# Changing a nanobody against a DUF5615 protein

The target is a DUF5615 domain-containing protein from Nitrospirota: MRLYLDEHVPVSVAPALAAHGVDCLTTLQAHNLGLSDEDQLAFAAENGRAFVTFNRKDFISLARQWQDQGRSHAGLILSRELPVPELLRRFRRFLQRHQSDDLTNQVLWLTQ

The starting nanobody, numbered sequentially along its chain: DVQLVESGGGLVNPGGSLRLSCAASGRTSSIYLMGWFRQAPGKEREFVVAIIGKLIMKDAVSLEGRFTISRDNAKNTVYLQINSLRPEDTAVYYCASVVEDASVAADEPSDYDYWGQGTLVTVSS

Computed backbone of the complex, before any changes:
């Protein structure tokens, strides 16, 4: 699975998921700090990456807008801000079930 | 202003299926989002799935394809199809709505304005 991580996701998450075979790209690594929400989602979509963010409200609005426009994304994974151990536990559980799934146009809550 | 009535719960065997319904009435034009939660005995209410217009928002774990949301706009009704039922799916299933606020993140019960009374799903062990 290929992910694009929002700048607010703790820096330790990417290497921890990479140890489990997940291809993670951060906004810092992509040189995308300061891009708008729409440009971040567009970058993720163009690179075939599911976008991971804590900014749930703005990205729900954006996903709805894109759907109305017929515009596609490679997946949107929404979470609350959590301590790193809990965030990683939820990601590992999700990946065990969905690591090979096509997340195109899916909007997913990481609630457990 | 908005009333929600769930139906379709019951006792089922493992591997069975149910279709739950949530009929909305009252000021239905004010409804921004409809969602399903469930509450197992001794546990907190947990998010299952929600729909805004045509946008479906799923819990990442429940993405395993056993839970499918759909809607009938003519009837102001939202459905939850539950397949391959397991004993751990035993819970009271609640329909809930958010009105007049396009910016709400709808992953927690406190985000929702109106609730149905719930419909009990019991999966025999």
């Amino acid at each position: 699975m290929r992910l694009y991580l929002d700048e607010h996701v703790p820096v330790s998450v990417a290497p921890a998921l990479a140890a489990h075979g997940v291809d993670c790209l951060t906004t810092l690594q992509a040189h995308n700090l300061g891009l708008s929400d729409e440009d971040q989602l567009a970058f993720a979509a163009e690179n075939g990456r599911a976008f991971v963010t804590f900014n749930r409200k703005d990205f729900i609005s954006l996903a709805r807008q894109w759907q109305d426009q017929g515009r596609s994304h490679a997946g949107l994974i929404l979470s609350r801000e959590l301590p790193v151990p809990e965030l990683l536990r939820r990601f590992r559980r999700f990946l065990q079930r969905h690591q090979s799934d096509d997340l195109t146009n899916q909007v997913l809550w990481l609630t457990q | 202003d908005v009333q929600l009535v769930e139906s379709g719960g019951g006792l089922v065997n493992p591997g069975g299926s149910l279709r739950l319904s949530c009929a909305a009435s009252g000021r239905t034009s004010s409804i921004y989002l409809m969602g399903w939660f469930r509450q197992a005995p001794g546990k907190e209410r947990e998010f299952v799935v929600a729909i805004i217009g045509k946008l479906i928002m799923k819990d990442a774990v429940s993405l395993e394809g056993r839970f499918t949301i759909s809607r009938d706009n003519a009837k102001n009704t939202v459905y939850l199809q539950i397949n391959s039922l397991r004993p751990e799916d035993t819970a009271v299933y609640y329909c809930a709505s958010v009105v007049e606020d396009a910016s709400v993140a709808a992953d927690e019960p406190s985000d929702y304005d109106y609730w149905g009374q719930g419909t009990l799903v019991t999966v025999s062990s």

All structures and binding outcomes here are predicted from modelled interfaces, and none is measured.

## L55I

Leu55, in the binder's CDR2, rests against the target's Ala63, Arg64 and Gln67. Can its isomer isoleucine stand in?

Predicted binding is sharply reduced. Ile55 touches the same residues and adds target Val107, so the contacts don't explain the loss, though branching next to the backbone may fit poorly.

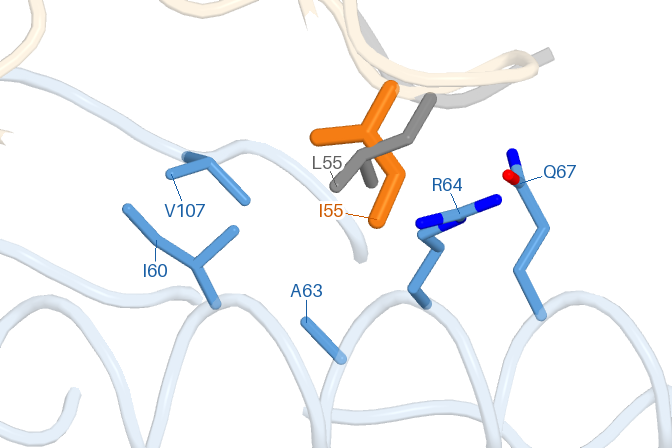
L55I near target Ala63, Arg64, Gln67 and Val107, with the old side chain gray, the new one orange and the target blue. These views use one predicted model apiece and draw its polar contacts as dashes; a bond that most other predictions lack is treated as absent in the text.

## A106L and E108W

In the binder's CDR3, Ala106 has no stable partner, while Glu108 forms a salt bridge with target Arg80. What do two large hydrophobic residues do here?

The modelled interface improves, and this variant becomes the reference. Leu106 reaches target Trp109, and Trp108 lies against Arg80. The added nonpolar contact probably outweighs the lost salt bridge, but neither change can be credited alone.

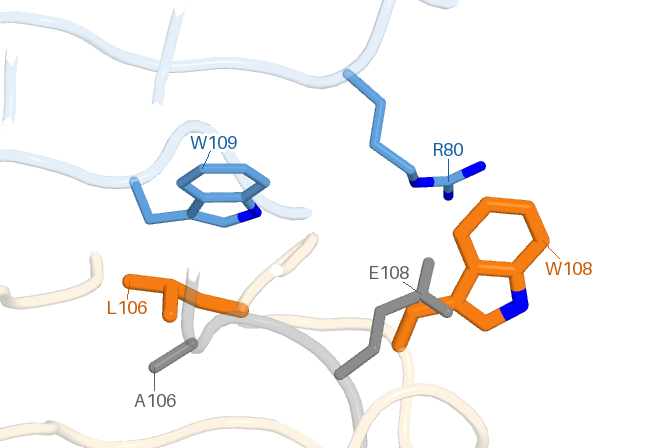
A106L and E108W with target Arg80 and Trp109.

## Y32F and L55K

Binder Tyr32, in CDR1, grazes target Ile60 and Arg64, while Leu55 now contacts Ala63, Arg64 and Val107. What if the first loses its hydroxyl and the second becomes lysine?

Predicted binding is greatly reduced, and no reliable complex emerges. A positive charge beside Arg64 is a plausible cause, although Phe32 may contribute.

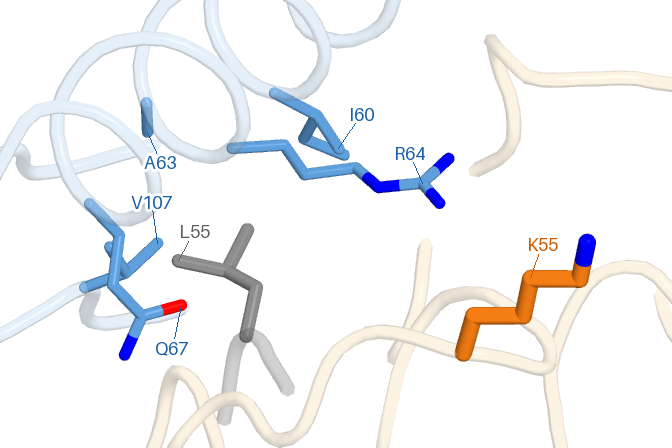
L55K laid onto the reference pose, near target Ala63, Arg64 and Val107.

## G53T

Gly53, in the binder's CDR2, only brushes target Arg64. Is there room for threonine?

The modelled interface deteriorates badly. The binder shifts, Thr53 finds no lasting partner, and Leu55 loses its backbone hydrogen bond to target Gln67. The loop may depend on glycine's small size or backbone freedom.

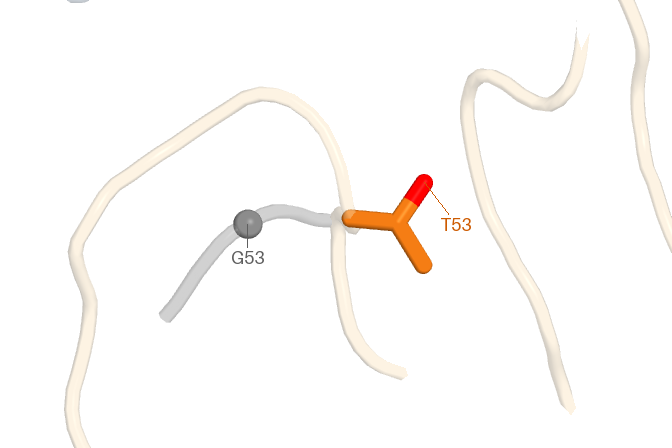
G53T, with the old binder laid onto the new pose and no target residue close enough to draw.

## G53A

Alanine adds just a methyl group to the same binder glycine by target Arg64. How does this smaller step fare?

Again predicted binding is much reduced, this time without a dependable pose. Both variants suggest that the loop needs glycine itself.

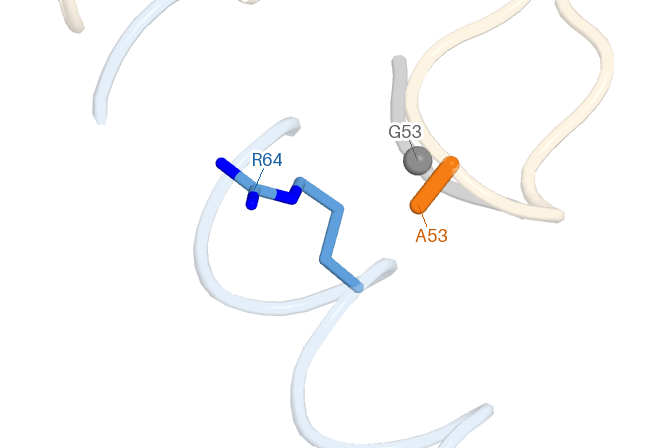
G53A beside target Arg64.

## D101L

The binder's CDR3 residue Asp101 has a backbone hydrogen bond with target Lys57. Would leucine suit this spot?

The modelled interface deteriorates markedly. Leu101 leans on Lys57, but that bond disappears, as does the one from binder Asp107 to target Trp109. An acidic residue may better suit this positively charged neighbourhood.

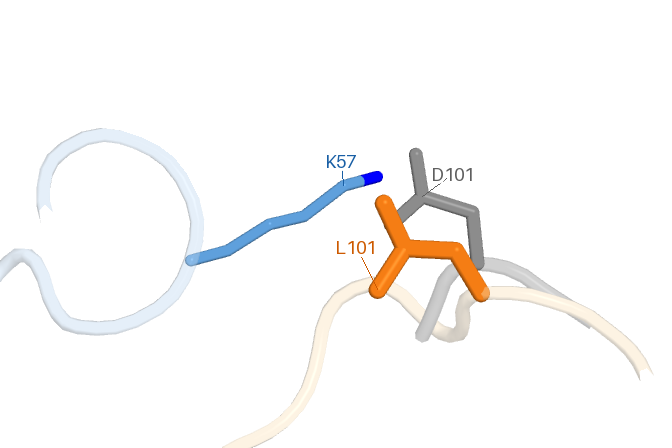
D101L beside target Lys57.

## D59Q

Asp59, in the binder's CDR2, sits against target Thr111. What follows from the longer, neutral glutamine?

Predicted binding is strongly reduced, even though Gln59 adds a hydrogen bond to Thr111. Binder Leu63 and Val104 lose contacts elsewhere, so the extra length may disturb how the nanobody sits.

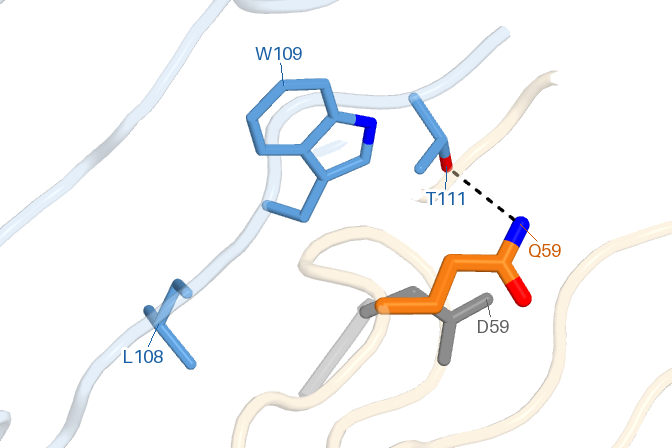
D59Q with target Leu108, Trp109 and Thr111.

## D101R and L106F

Binder Asp101 bonds to target Lys57, and Leu106 touches target Trp109. How does a charge reversal combine with an aromatic ring?

Together they leave predicted binding heavily reduced. Phe106 reaches both Ile60 and Trp109 on the target, but Arg101 has no settled contact. Repulsion from Lys57 is possible, though the two changes cannot be separated.

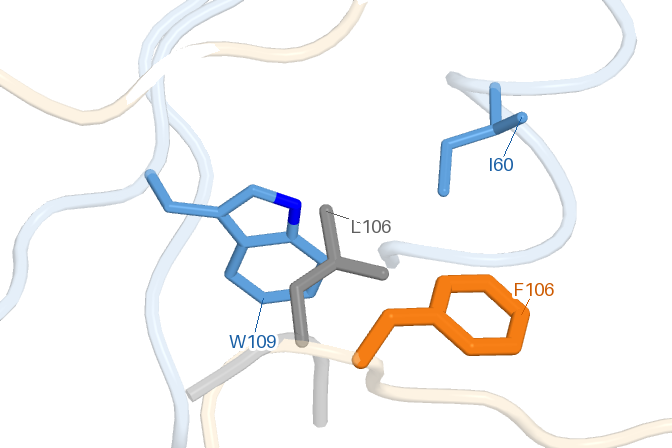
L106F with target Ile60 and Trp109.

## I52S and L55I

In the binder's CDR2, Ile52 and Leu55 both lie against target Arg64. What happens when serine at 52 accompanies isoleucine at 55?

The modelled interface deteriorates severely. Ser52 hydrogen-bonds to Arg64, while binder Lys54 loses its backbone bond to target Gln67. L55I was already costly alone, so serine's own effect is unclear.

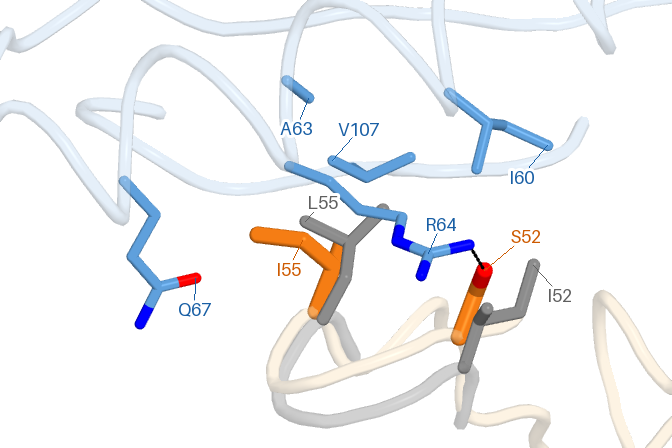
I52S and L55I near target Ile60, Ala63, Arg64, Gln67 and Val107.

## M57I

Met57, also in the binder's CDR2, contacts target Ile60 and Val107. How does a shorter, branched side chain compare?

Predicted binding is improved, making this the new reference. Ile57 keeps both partners, and binder Ile52 now reaches Ile60 too, although Asp101 loses its bond to target Lys57. The stiffer isoleucine probably fits this hydrophobic patch more snugly.

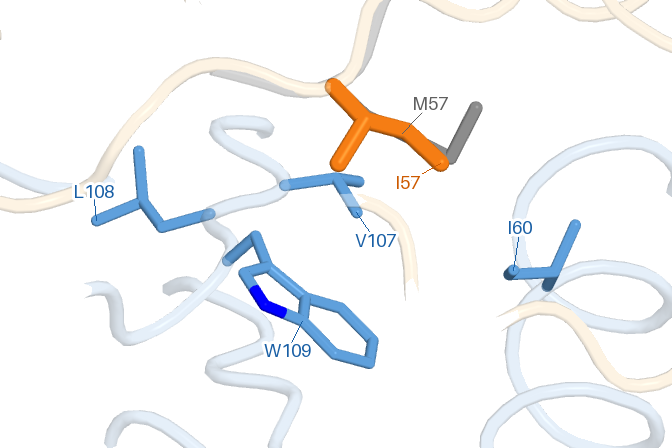
M57I with target Ile60, Val107, Leu108 and Trp109.

## L55P and S103Y

Binder Leu55 has a backbone bond with target Gln67, and Ser103 in CDR3 skims target Arg56 and Lys57. Can these sites take proline and tyrosine?

Predicted binding is drastically reduced, with no credible docking. Proline restricts the backbone and lacks an amide hydrogen, which could disrupt CDR2, but tyrosine's share is unknown.

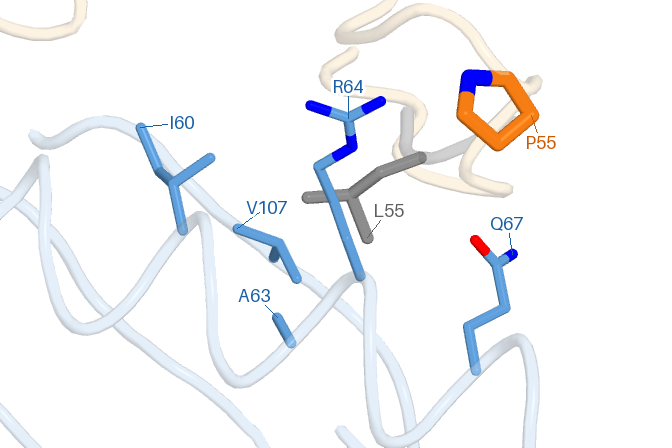
L55P laid onto the reference pose, near target Ala63, Arg64, Gln67 and Val107.

## I52E and I57Y

Binder Ile52 touches target Ile60 and Arg64, while Ile57 touches Ile60 and Val107. What do an acid and an aromatic residue bring?

The modelled interface deteriorates greatly, and the binder's placement becomes uncertain. Glutamate could put a charge against nonpolar Ile60, tyrosine could crowd the patch, or both.

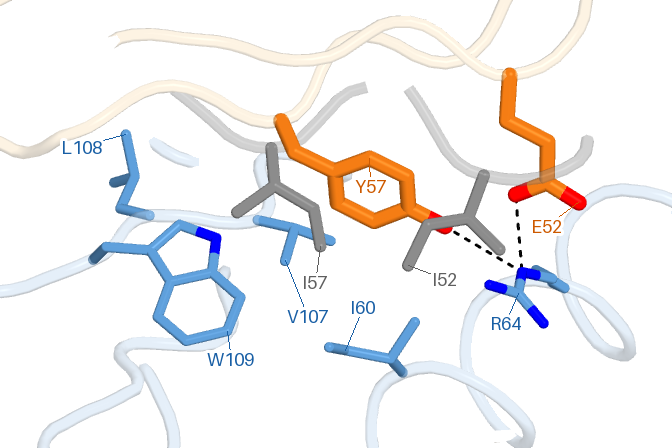
I52E and I57Y near target Ile60, Arg64 and Val107.

## L55F

Binder Leu55 nestles among target Ala63, Arg64 and Val107. Does the site accept phenylalanine?

Predicted binding is reduced by a wide margin. Phe55 extends to target Ile60, while binder Ile52 loses that contact. The ring may simply displace its neighbour.

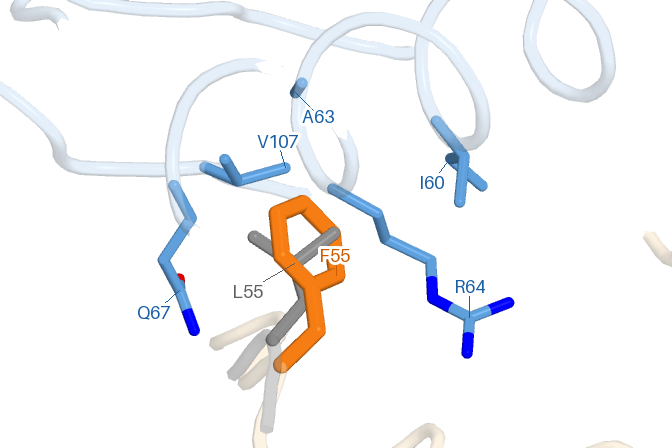
L55F with target Ile60, Ala63, Arg64 and Val107.

## L55Q

Glutamine is nearer in size to binder Leu55, but polar. How does it fare against the same target residues, Ala63, Arg64 and Val107?

The modelled interface deteriorates steeply. Gln55 loses both the Ala63 contact and the backbone bond to target Gln67, and binder Lys54 lets go of Gln67 too. An amide seems a poor match for this largely nonpolar niche.

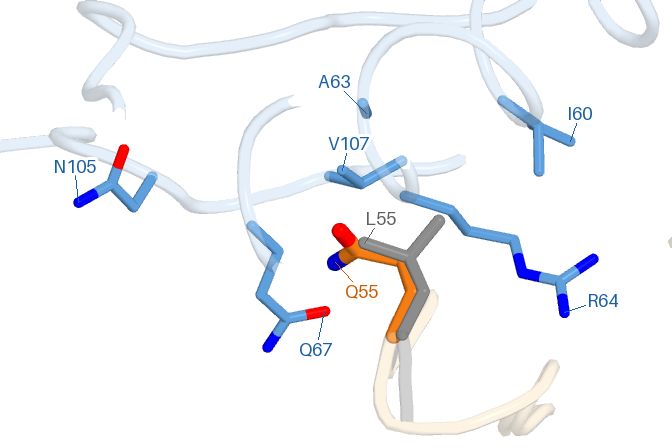
L55Q near target Ala63, Arg64, Gln67 and Val107.

## I56Y

Ile56, in the binder's CDR2, makes only glancing contact with target Val107. What would tyrosine do?

Predicted binding is far reduced. Tyr56 is just as marginal to the interface, so the contacts offer no explanation.

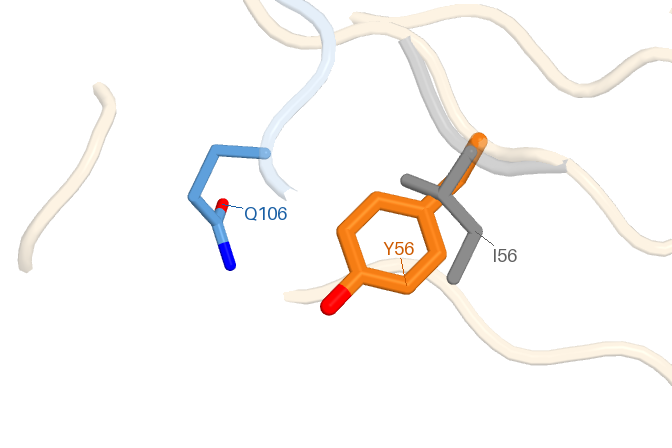
I56Y near target Gln106.

## L55K

Lysine now replaces binder Leu55, beside target Ala63, Arg64 and Val107, with Tyr32 left intact. How does it behave alone?

The modelled interface deteriorates profoundly, and no trustworthy pose remains. Lysine thus needs no help from Y32F to do damage. Taken together, the changes at 55 suggest that both leucine's shape and its nonpolar character matter.

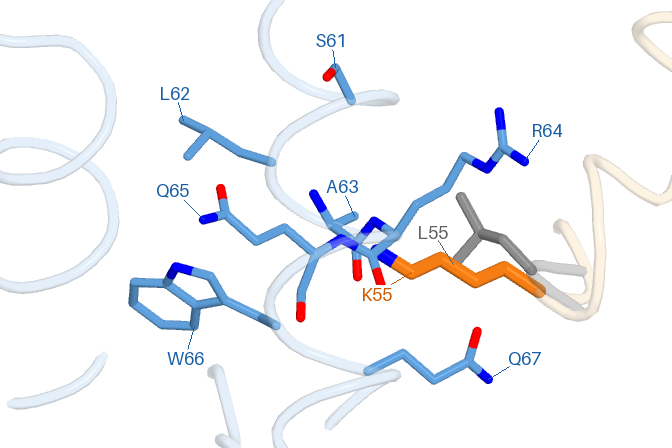
L55K laid onto the reference pose, near target Ala63, Arg64 and Gln67.

## I57T

Binder Ile57 lies against target Ile60 and Val107. Can threonine, similarly branched but smaller and polar, take over?

Predicted binding is substantially reduced. Thr57 hydrogen-bonds to target Trp109 and the Val107 backbone, but leaves Ile60, and CDR3 loses contacts with Trp109. The new bonds apparently cannot replace the hydrophobic fit.

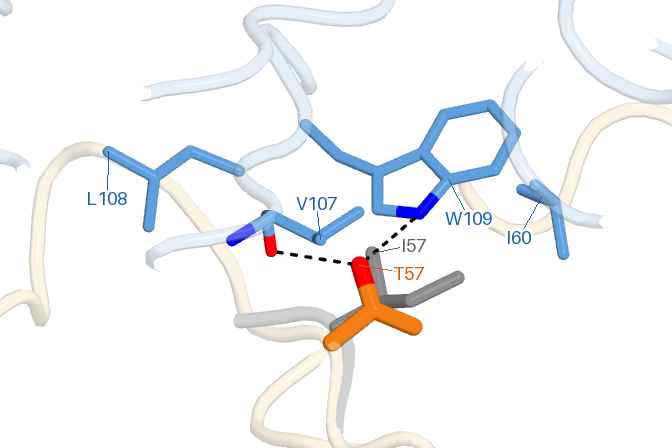
I57T with target Ile60, Val107 and Trp109.

## L106A and W108E

Binder Leu106 and Trp108 contact target Trp109 and Arg80, respectively. With Ile57 in place, what does restoring the starting residues do?

The modelled interface deteriorates, though less than in the preceding variant. Glu108 regains its salt bridge with Arg80, but Ala106 hardly reaches Trp109. This supports the hydrophobic pair, still without showing which member matters more.

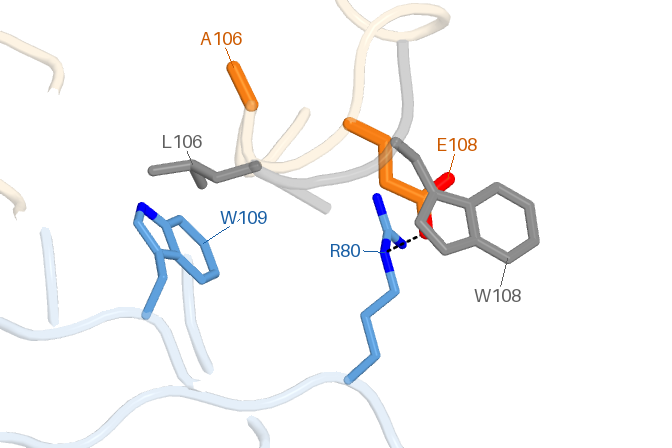
L106A and W108E with target Arg80 and Trp109.

## D59G

In the reference, binder Asp59 touches and hydrogen-bonds to target Thr111. What if glycine removes the side chain altogether?

Predicted binding is improved, and the change is kept. Gly59 only lightly meets target Leu108, Trp109 and Thr111, and binder Ala60 loses a backbone bond to target His98. Since the longer glutamine did poorly, extra room or flexibility may count for more here than a hydrogen bond.

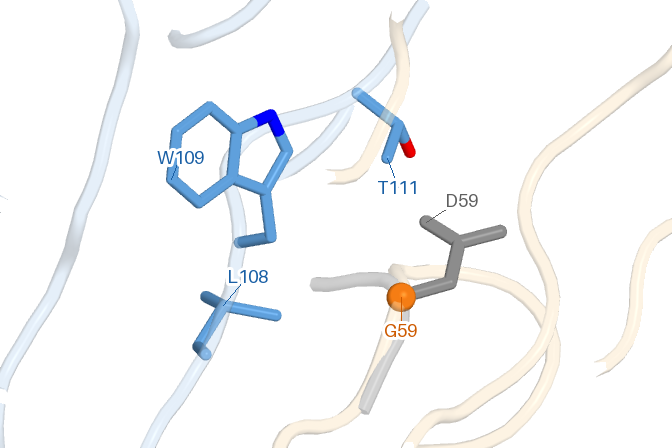
D59G with target Leu108, Trp109 and Thr111.

## The resulting design

The best design carries M57I, D59G, A106L and E108W. Its modelled interface is confident, and its predicted binding is greatly improved over the start.

Its sequence is: DVQLVESGGGLVNPGGSLRLSCAASGRTSSIYLMGWFRQAPGKEREFVVAIIGKLIIKGAVSLEGRFTISRDNAKNTVYLQINSLRPEDTAVYYCASVVEDASVALDWPSDYDYWGQGTLVTVSS

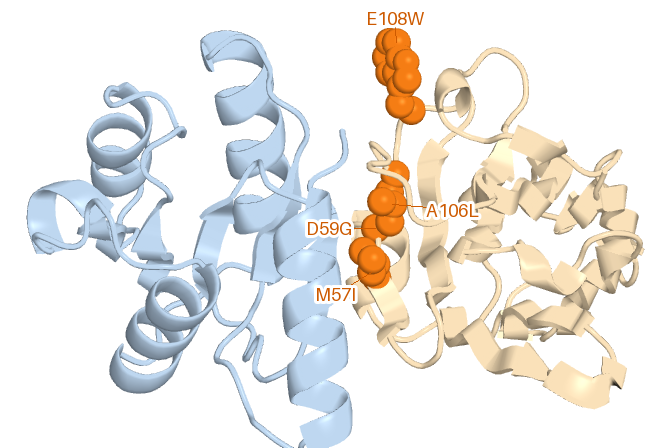
The final complex, with the target pale blue, the binder pale orange and the side chains that differ from the start as orange spheres.

## What this target wants

The predictions favor closely fitted aliphatic side chains in the binder's CDR2: leucine at 55 against target Ala63 and Arg64, and isoleucine at 57 against Ile60 and Val107. Binder Ile52 shares this patch, though it was never changed alone. Backbone hydrogen bonds frame it, from binder Lys54 and Leu55 to target Gln67, and from Lys58 to the strand bearing target Val107 and Trp109. Glycine is preferred at binder positions 53 and 59.

In CDR3, the predictions favor Leu106 and Trp108 as a pair, covering target Trp109 and Arg80. They also favor keeping binder Asp101 near target Lys57, while the unchanged Asp107 forms salt bridges with target Arg80 and Arg90.

The models argue against adding a side chain at binder position 53, replacing Leu55, or introducing tyrosine at 56, threonine at 57 or glutamine at 59. An extra hydrogen bond or salt bridge is no guarantee of stronger predicted binding, and on this surface shape appears to matter more.